# Substitutions in a nanobody designed against a bacterial gas vesicle protein

The starting design is a 125-residue nanobody (VHH) whose position on its target, a bacterial gas vesicle protein, cannot be modelled with confidence. All structures and binding effects described here are computed, not measured.

Target sequence: MALKFAEAIKKARTELETIIGLELGSTISAHPDGDGWRVTLEAVEKKSIPDSMDILGIFEVNLDGNGDISEFNRVRMRKRIDMDENA

Starting design: QVQLQESGGGLVQPGGSLRLSCAASGFTLSTYLMSWVRQAPGEGREWVSYISRDGSTTYYADSVKGRFTIARDNVKNTLYLLMDSLKSDDTAVYYCARVIRITTDGPFRPYPTVWGQGTQVTVSS

In silico complex, binder last:
């Protein structure tokens, strides 16, 4: 069975969280990629005080046609405050 | 339907050779880093070898270097382990494993996600 958009996001989030053990943030994007998907996610790398200074990792997760992770990497990091989330 | 199925094991005399095969179904082999792992009776699993997705990088345990060769055939969706100069210490169940490639700040770390059923290799005098 081919994965749909919502299923791809759910699988990527669940599997990544299990592997890295970090609290996930937002899903930034999800795009078909060949027979699979490329899903970009945030995760909390380091909690800070205040929360606006949390360090977030931005992860790019590649899923194969079954929705299994084949690869992931952290493509960048940022502080939460550098994001327009409390405007 | 993701499966790895090993074959080619058997009984062989010391100094003999075997070729193990690992047929992948339900996924494209070339998408993944692949590995061979063995487990002797009463022991934990021991990494034997792994091969990068493009085949350019291989790793071998010291105990098998120079005697074993890992190879992949992307057309047949099959992984191989060519074993030469077999010793009694090589007696084990040999497993094929599909591995996630993880690239973060730290050293590269293979993460196995799918295992085959195993094939028995017995080296007896």
């Amino acid at each position: 069975m081919a994965l749909k958009f919502a299923e791809a996001i759910k699988k990527a989030r669940t599997e990544l969280e299990t592997i890295i053990g970090l609290e996930l943030g937002s899903t930034i994007s999800a795009h078909p990629d060949g027979d699979g998907w490329r899903v970009t996610l945030e995760a909390v790398e380091k909690k800070s005080i205040p929360d606006s200074m949390d360090i977030l990792g931005i992860f790019e997760v590649n899923l194969d046609g079954n929705g299994d992770i084949s690869e992931f990497n952290r493509v960048r990091m940022r502080k939460r405050i550098d994001m327009d989330e409390n405007a | 339907q993701v499966q790895l199925q090993e074959s080619g094991g058997g009984l062989v005399q010391p100094g003999g050779s075997l070729r193990l095969s690992c047929a992948a179904s339900g996924f494209t082999l070339s998408t993944y880093l692949m590995s061979w792992v063995r487990q002797a009776p009463g022991e934990g699993r021991e990494w034997v070898s792994y091969i990068s997705r493009d085949g350019s990088t291989t790793y071998y345990a010291d105990s098998v270097k120079g005697r074993f060769t890992i190879a992949r055939d992307n057309v047949k969706n099959t992984l191989y382990l060519l074993m030469d100069s077999l010793k009694s210490d090589d007696t084990a169940v040999y497993y094929c494993a599909r591995v996630i490639r993880i690239t973060t700040d730290g050293p590269f770390r293979p993460y196995p996600t799918v295992w085959g059923q195993g094939t028995q290799v017995t080296v007896s005098s």

Residues are numbered sequentially along each chain, not by an antibody scheme. Each mutant is made from, and compared with, the best design so far.

## I100L

In the binder's third complementarity-determining region (CDR3), I100L is predicted to make binding worse. Leucine matches isoleucine in size but branches one carbon further from the backbone. Neither design has a reliable placement on the target, so contacts cannot explain the difference. Ile100 stays.

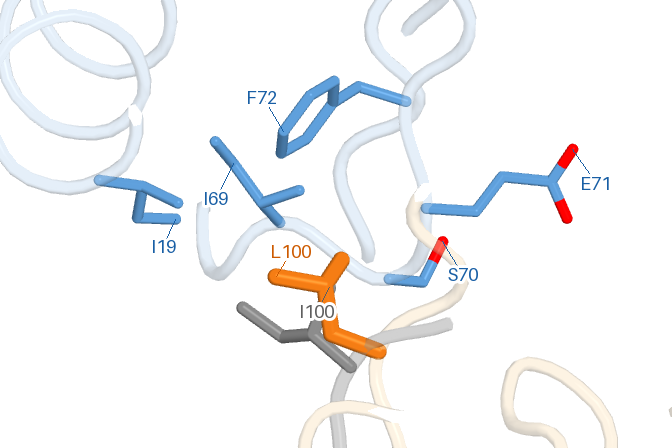
I100L, with the old side chain in gray, the new one in orange, and target residues Ile19 and Ile69 to Phe72 in blue. These views use one predicted model apiece and draw its polar contacts as dashes; the discussion ignores those that don't recur across predictions.

## R101K

The R101K mutant, also altered in CDR3, is computed to form a tighter complex than the starting design. The binder now takes a well-defined position, with Lys101 lying against target Glu71 and making backbone-to-backbone hydrogen bonds with target Ser70 and Phe72, as paired β-strands do. Arginine has the same backbone groups and charge, so the smaller lysine may simply fit better beside this target strand. R101K is carried forward.

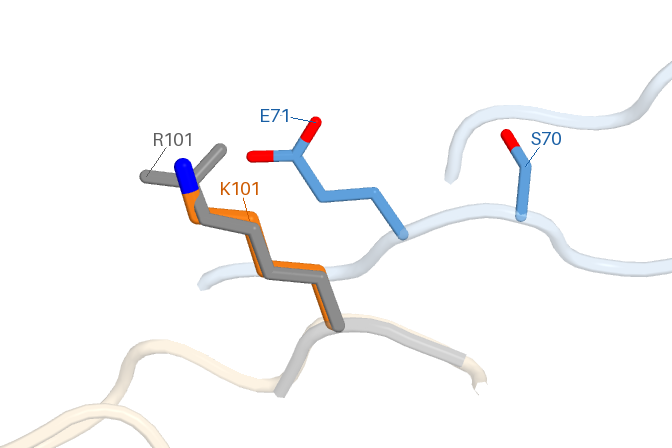
R101K beside target Ser70 and Glu71.

## T103M

Further along CDR3, T103M is predicted to be detrimental to binding. Binder Thr103 continues the backbone pairing through target Phe72 and Arg74, and it both rests against and hydrogen-bonds to target Asn73. With methionine, the binder's placement becomes uncertain. Methionine lacks threonine's hydroxyl and its strand-favoring β-branch, and either loss could matter. Thr103 is kept.

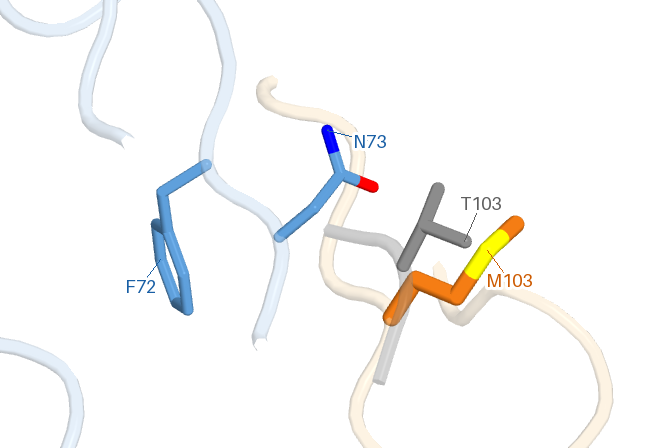
T103M with target Phe72 and Asn73.

## T103F

When T103F is put into the binder, predicted affinity falls. Threonine's backbone pairing and contact with target Asn73 give way to a model with no dependable arrangement. Like methionine, phenylalanine is larger than threonine and nonpolar, which suggests that this site suits a small, polar, β-branched residue. Thr103 again remains.

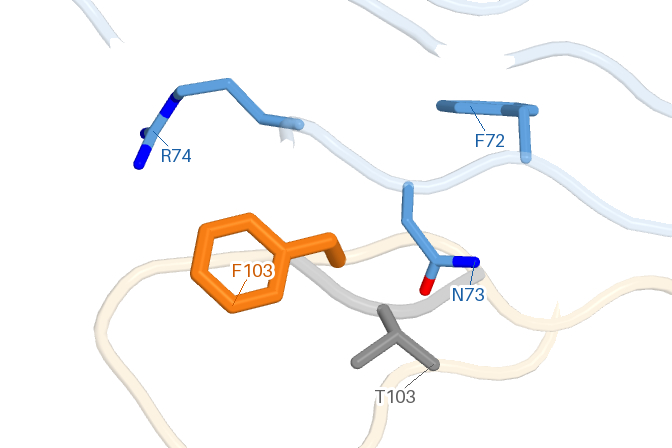
T103F near target Phe72, Asn73 and Arg74.

## I100L in the R101K background

Assessed with Lys101 present, the I100L mutant is predicted to underperform the best design so far by a wide margin. Binder Ile100 sits against target Ile69 and Phe72, whereas the leucine mutant cannot be placed reliably. Hydrophobicity alone therefore seems insufficient. Isoleucine's β-branch may both fit this patch and keep CDR3 extended, and Ile100 is retained.

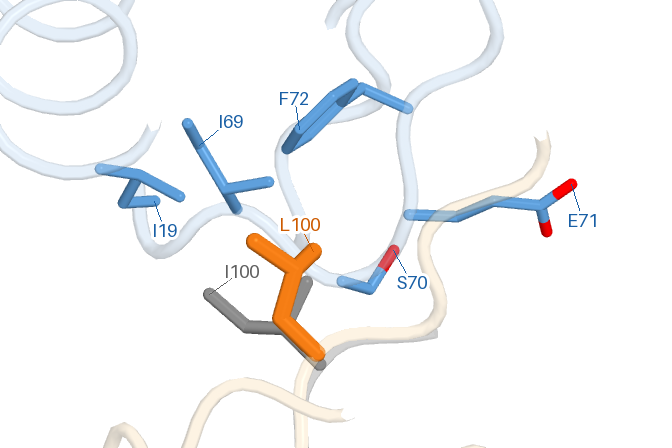
I100L with target Ile19, Ile69, Ser70, Glu71 and Phe72.

## T104I

Following T104I in CDR3, the binder is expected to bind much more strongly. Thr104 only grazes target Arg74, while Ile104 settles against it. Replacing the hydroxyl with an ethyl group preserves the β-branch and adds nonpolar surface, which plausibly suits the hydrocarbon portion of the arginine side chain. T104I is carried forward with R101K.

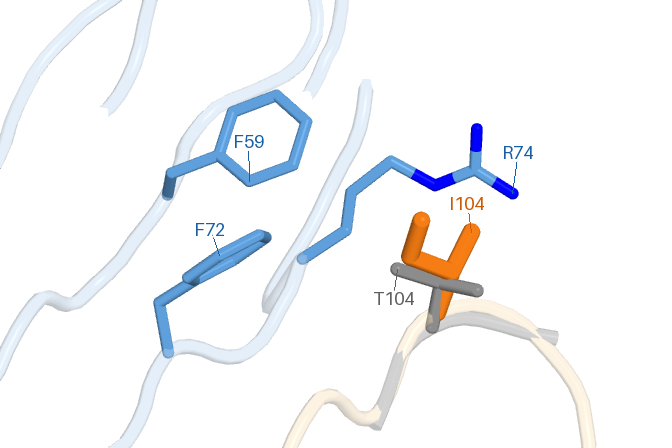
T104I among target Phe59, Phe72 and Arg74.

## Y32I

In CDR1, Y32I makes modelled binding far worse. Binder Tyr32 hydrogen-bonds to target Asp64 and lies against both that residue and Ser70. The isoleucine mutant has no clear position on the target, probably because a shorter, wholly nonpolar side chain cannot supply a hydrogen bond to the carboxylate. Tyr32 stays.

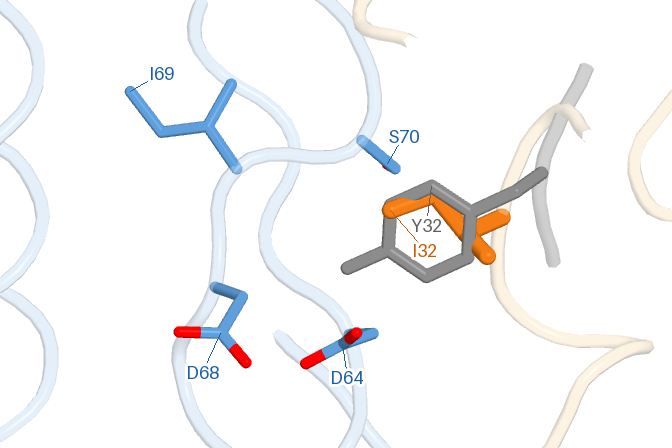
Y32I with target Asp64, Asp68, Ile69 and Ser70.

## I104Y

The complex with the I104Y mutant is predicted to be much less tight than that of the best design so far. Where binder Ile104 leans on target Arg74, tyrosine also reaches target Ile20, Phe59 and Phe72 and adds a backbone hydrogen bond to Arg74. However, neighboring binder Thr103 loses its backbone pairing with Phe72, along with its hydrogen bond and packing with Asn73. The ring appears to gain its contacts at the cost of a more valuable strand pairing. Ile104 is kept.

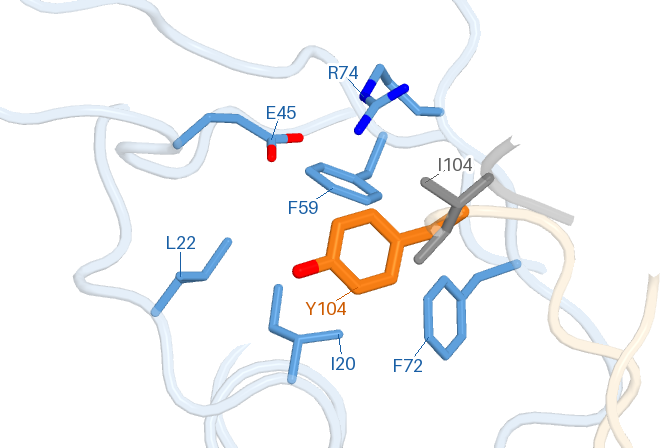
I104Y among target Ile20, Leu22, Glu45, Phe59, Phe72 and Arg74.

## Y32R

Applied to CDR1, Y32R is predicted to be roughly neutral for binding. Arginine replaces tyrosine's hydrogen bond to target Asp64 with a salt bridge, stays against Ser70 and hydrogen-bonds to the backbone of Ile69. Elsewhere, the salt bridge between binder Arg53 in CDR2 and target Glu71 is lost, which may offset the gain. Taken with Y32I, this suggests that position 32 needs a long hydrogen-bond donor. The best design so far keeps Tyr32.

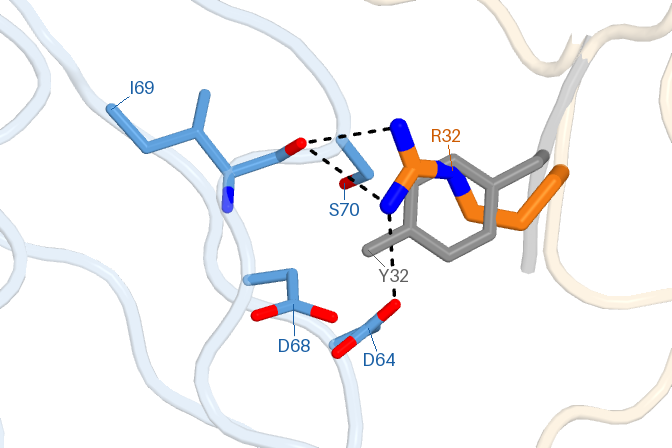
Y32R near target Asp64, Asp68, Ile69 and Ser70.

## I102K

With I102K in CDR3, computed affinity falls sharply. Binder Ile102 rests on the ring of target Phe72, while lysine only skims that residue and Ile19. New contacts from binder Ile100 to target Ser70 and from binder Ile104 to target Phe72 do not make up the loss. A charged, flexible side chain is probably a poor cover for this nonpolar surface. Ile102 remains.

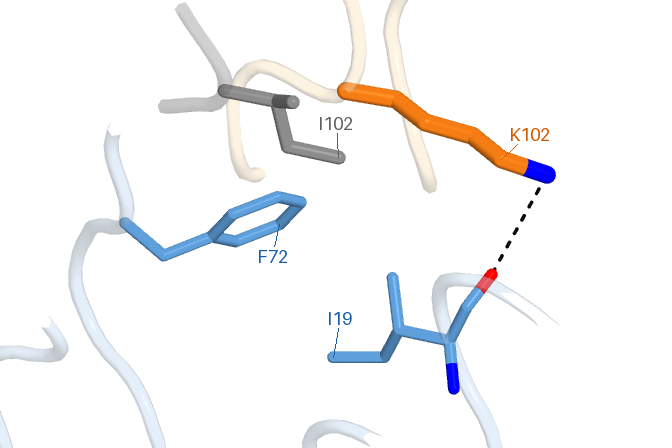
I102K with target Ile19 and Phe72.

## I100N

The I100N mutant falls far short of the best design so far in predicted binding. Isoleucine's packing against target Ile69 and Phe72 gives way to an uncertain placement of the whole binder. Asparagine is polar and, like leucine, lacks a β-branch, consistent with a site that selects for shape as well as nonpolar character. Ile100 is retained.

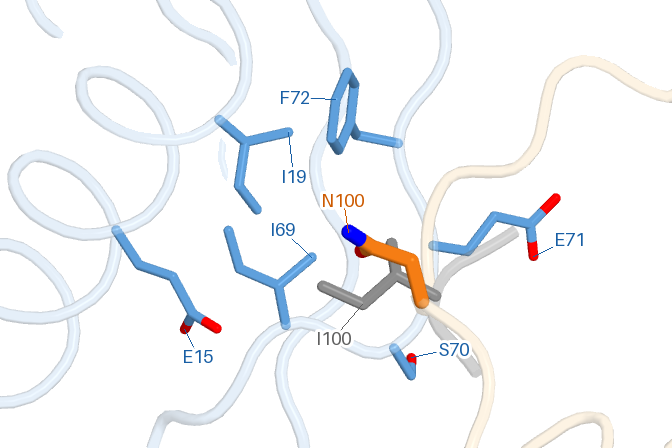
I100N, laid onto the earlier design's pose, with target Glu15, Ile19 and Ile69 to Phe72.

## V99I

Following V99I in CDR3, the binder is expected to bind about as strongly as before. Valine and isoleucine each make only marginal contact with target Ser70, so the added carbon seems to have little to act on. Binder Thr31 gains contact with target Asp64, without evident benefit. Val99 stays.

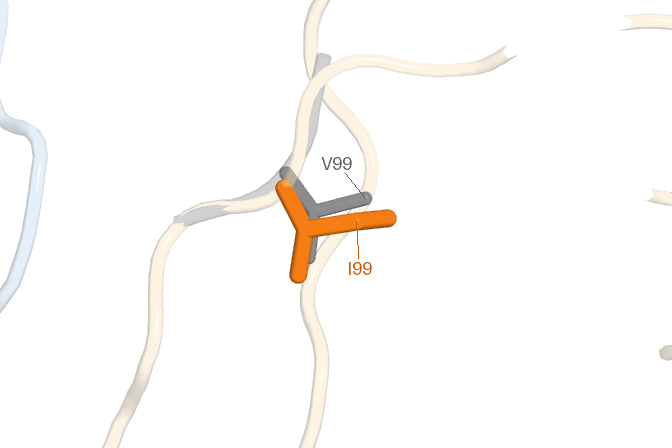
V99I, with no target residue close enough to be drawn.

## F27Y

In CDR1, F27Y is predicted to make the nanobody bind far worse. Phe27 brushes target Asp64 and Asn66, and Tyr27 brushes only Asn66. So small a change in contacts does not explain so large an effect. The added hydroxyl might disturb the packing of CDR1 itself, but this is conjecture. Phe27 is kept.

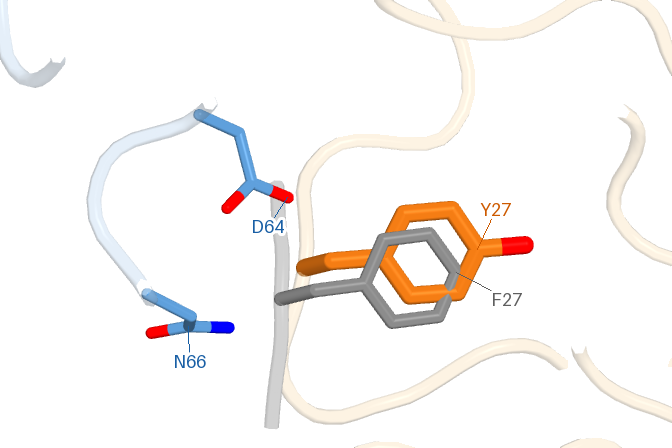
F27Y beside target Asp64 and Asn66.

## Y111L

The Y111L mutant, altered late in CDR3, is computed to form a tighter complex than the best design so far. Both tyrosine and leucine lie against Ile19 in a target helix, so the contacts alone do not account for the gain. A compact aliphatic side chain may match this nonpolar spot better than a ring bearing a hydroxyl. Y111L is carried forward with R101K and T104I.

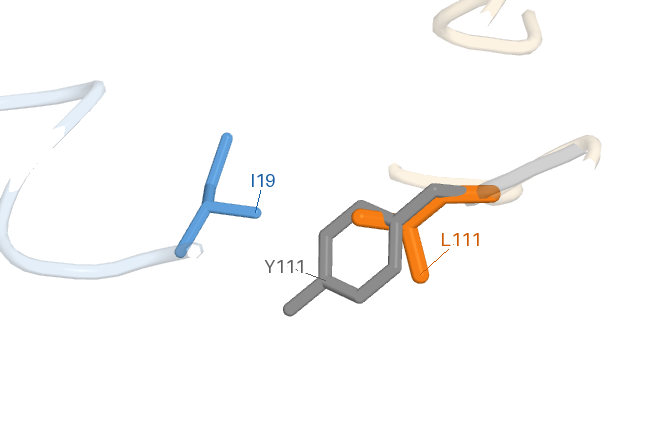
Y111L with target Ile19.

## I102V

Applied to this binder, I102V is predicted to be detrimental. Valine keeps both the β-branch and isoleucine's contact with target Phe72, but it is one carbon smaller and probably covers less of the ring. Together with I102K, this points to a need for enough nonpolar bulk at position 102. Ile102 stays.

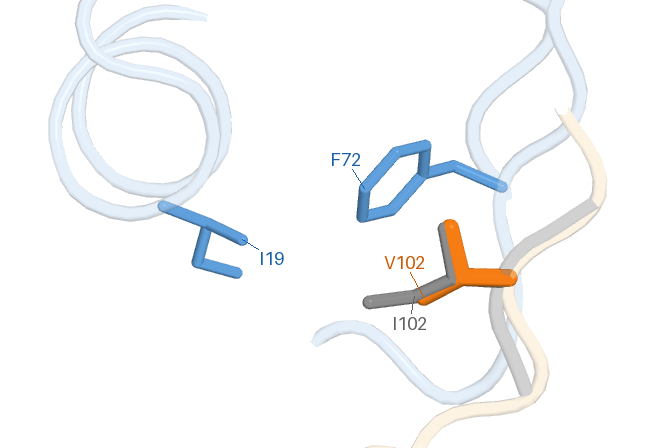
I102V near target Ile19 and Phe72.

## R98N

When R98N is introduced at the base of CDR3, predicted affinity drops steeply. Binder Arg98 forms salt bridges with target Asp64 and Asp68 and lies against the latter. The asparagine mutant cannot be positioned with confidence. A short, neutral side chain cannot make those salt bridges, which likely help anchor the binder on this acidic patch. Arg98 is retained.

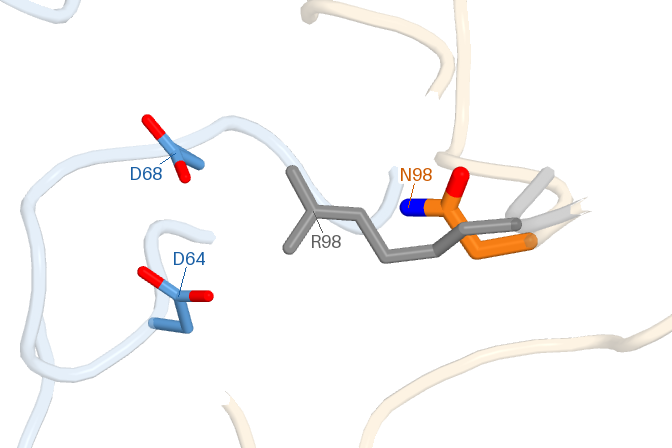
R98N, laid onto the earlier design's pose, with target Asp64 and Asp68.

## L111Q

The L111Q mutant underperforms the best design so far in modelled binding. Leucine sits against target Ile19, whereas glutamine hardly meets it. Glutamine and tyrosine both end in polar groups and both rank below leucine, suggesting that this contact favors a purely nonpolar partner. Leu111 is kept.

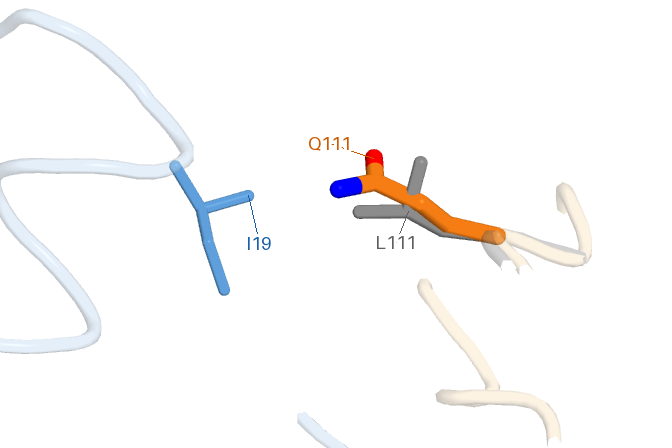
L111Q beside target Ile19.

## The design with R101K, T104I and Y111L

The best design overall carries R101K, T104I and Y111L, all in CDR3. It is predicted to bind far better than the starting design, and its interface is modelled with confidence.

Final design: QVQLQESGGGLVQPGGSLRLSCAASGFTLSTYLMSWVRQAPGEGREWVSYISRDGSTTYYADSVKGRFTIARDNVKNTLYLLMDSLKSDDTAVYYCARVIKITIDGPFRPLPTVWGQGTQVTVSS

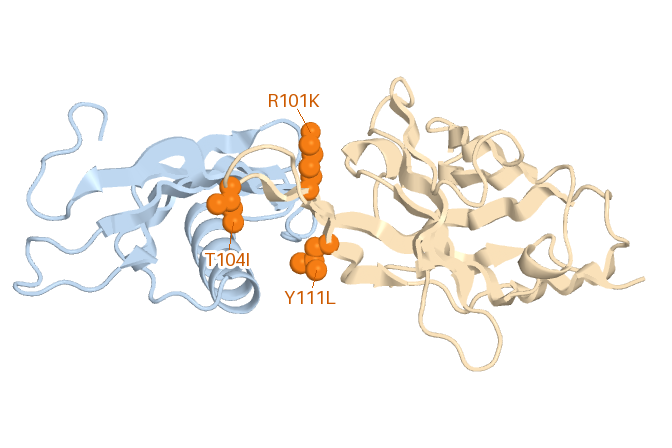
The whole final complex, with the target in pale blue, the binder in pale orange and the side chains that differ from the start as orange spheres.

## What the predictions favor against this target

The predictions favor an extended CDR3 whose backbone, at binder positions 101 and 103, pairs with the target strand from Ser70 to Arg74. Lysine is preferred to arginine at 101, and a small, polar threonine at 103 suits target Asn73. Around this pairing, branched aliphatic side chains fare best: isoleucine at 100 against target Ile69 and Phe72, at 102 against Phe72 and at 104 against Arg74, with leucine at 111 against Ile19.

The target's acidic patch favors a long, positively charged residue at binder position 98, reaching Asp64 and Asp68, and a long hydrogen-bond donor at 32, either tyrosine or arginine. The final model also has salt bridges from binder Arg53 to target Glu71 and from binder Asp105 to target Arg74, and a hydrogen bond from the backbone of binder Gly26 to target Asn66, although no mutant tests these positions directly.

The predictions disfavor polar or charged groups at the nonpolar contacts, a shifted branch at 100, a smaller side chain at 102, bulky residues at 103 and tyrosine at 27 or 104. They also penalize removing the partners of target Asp64 and Asp68. Extra contact appears to be a poor trade when it disturbs the backbone pairing.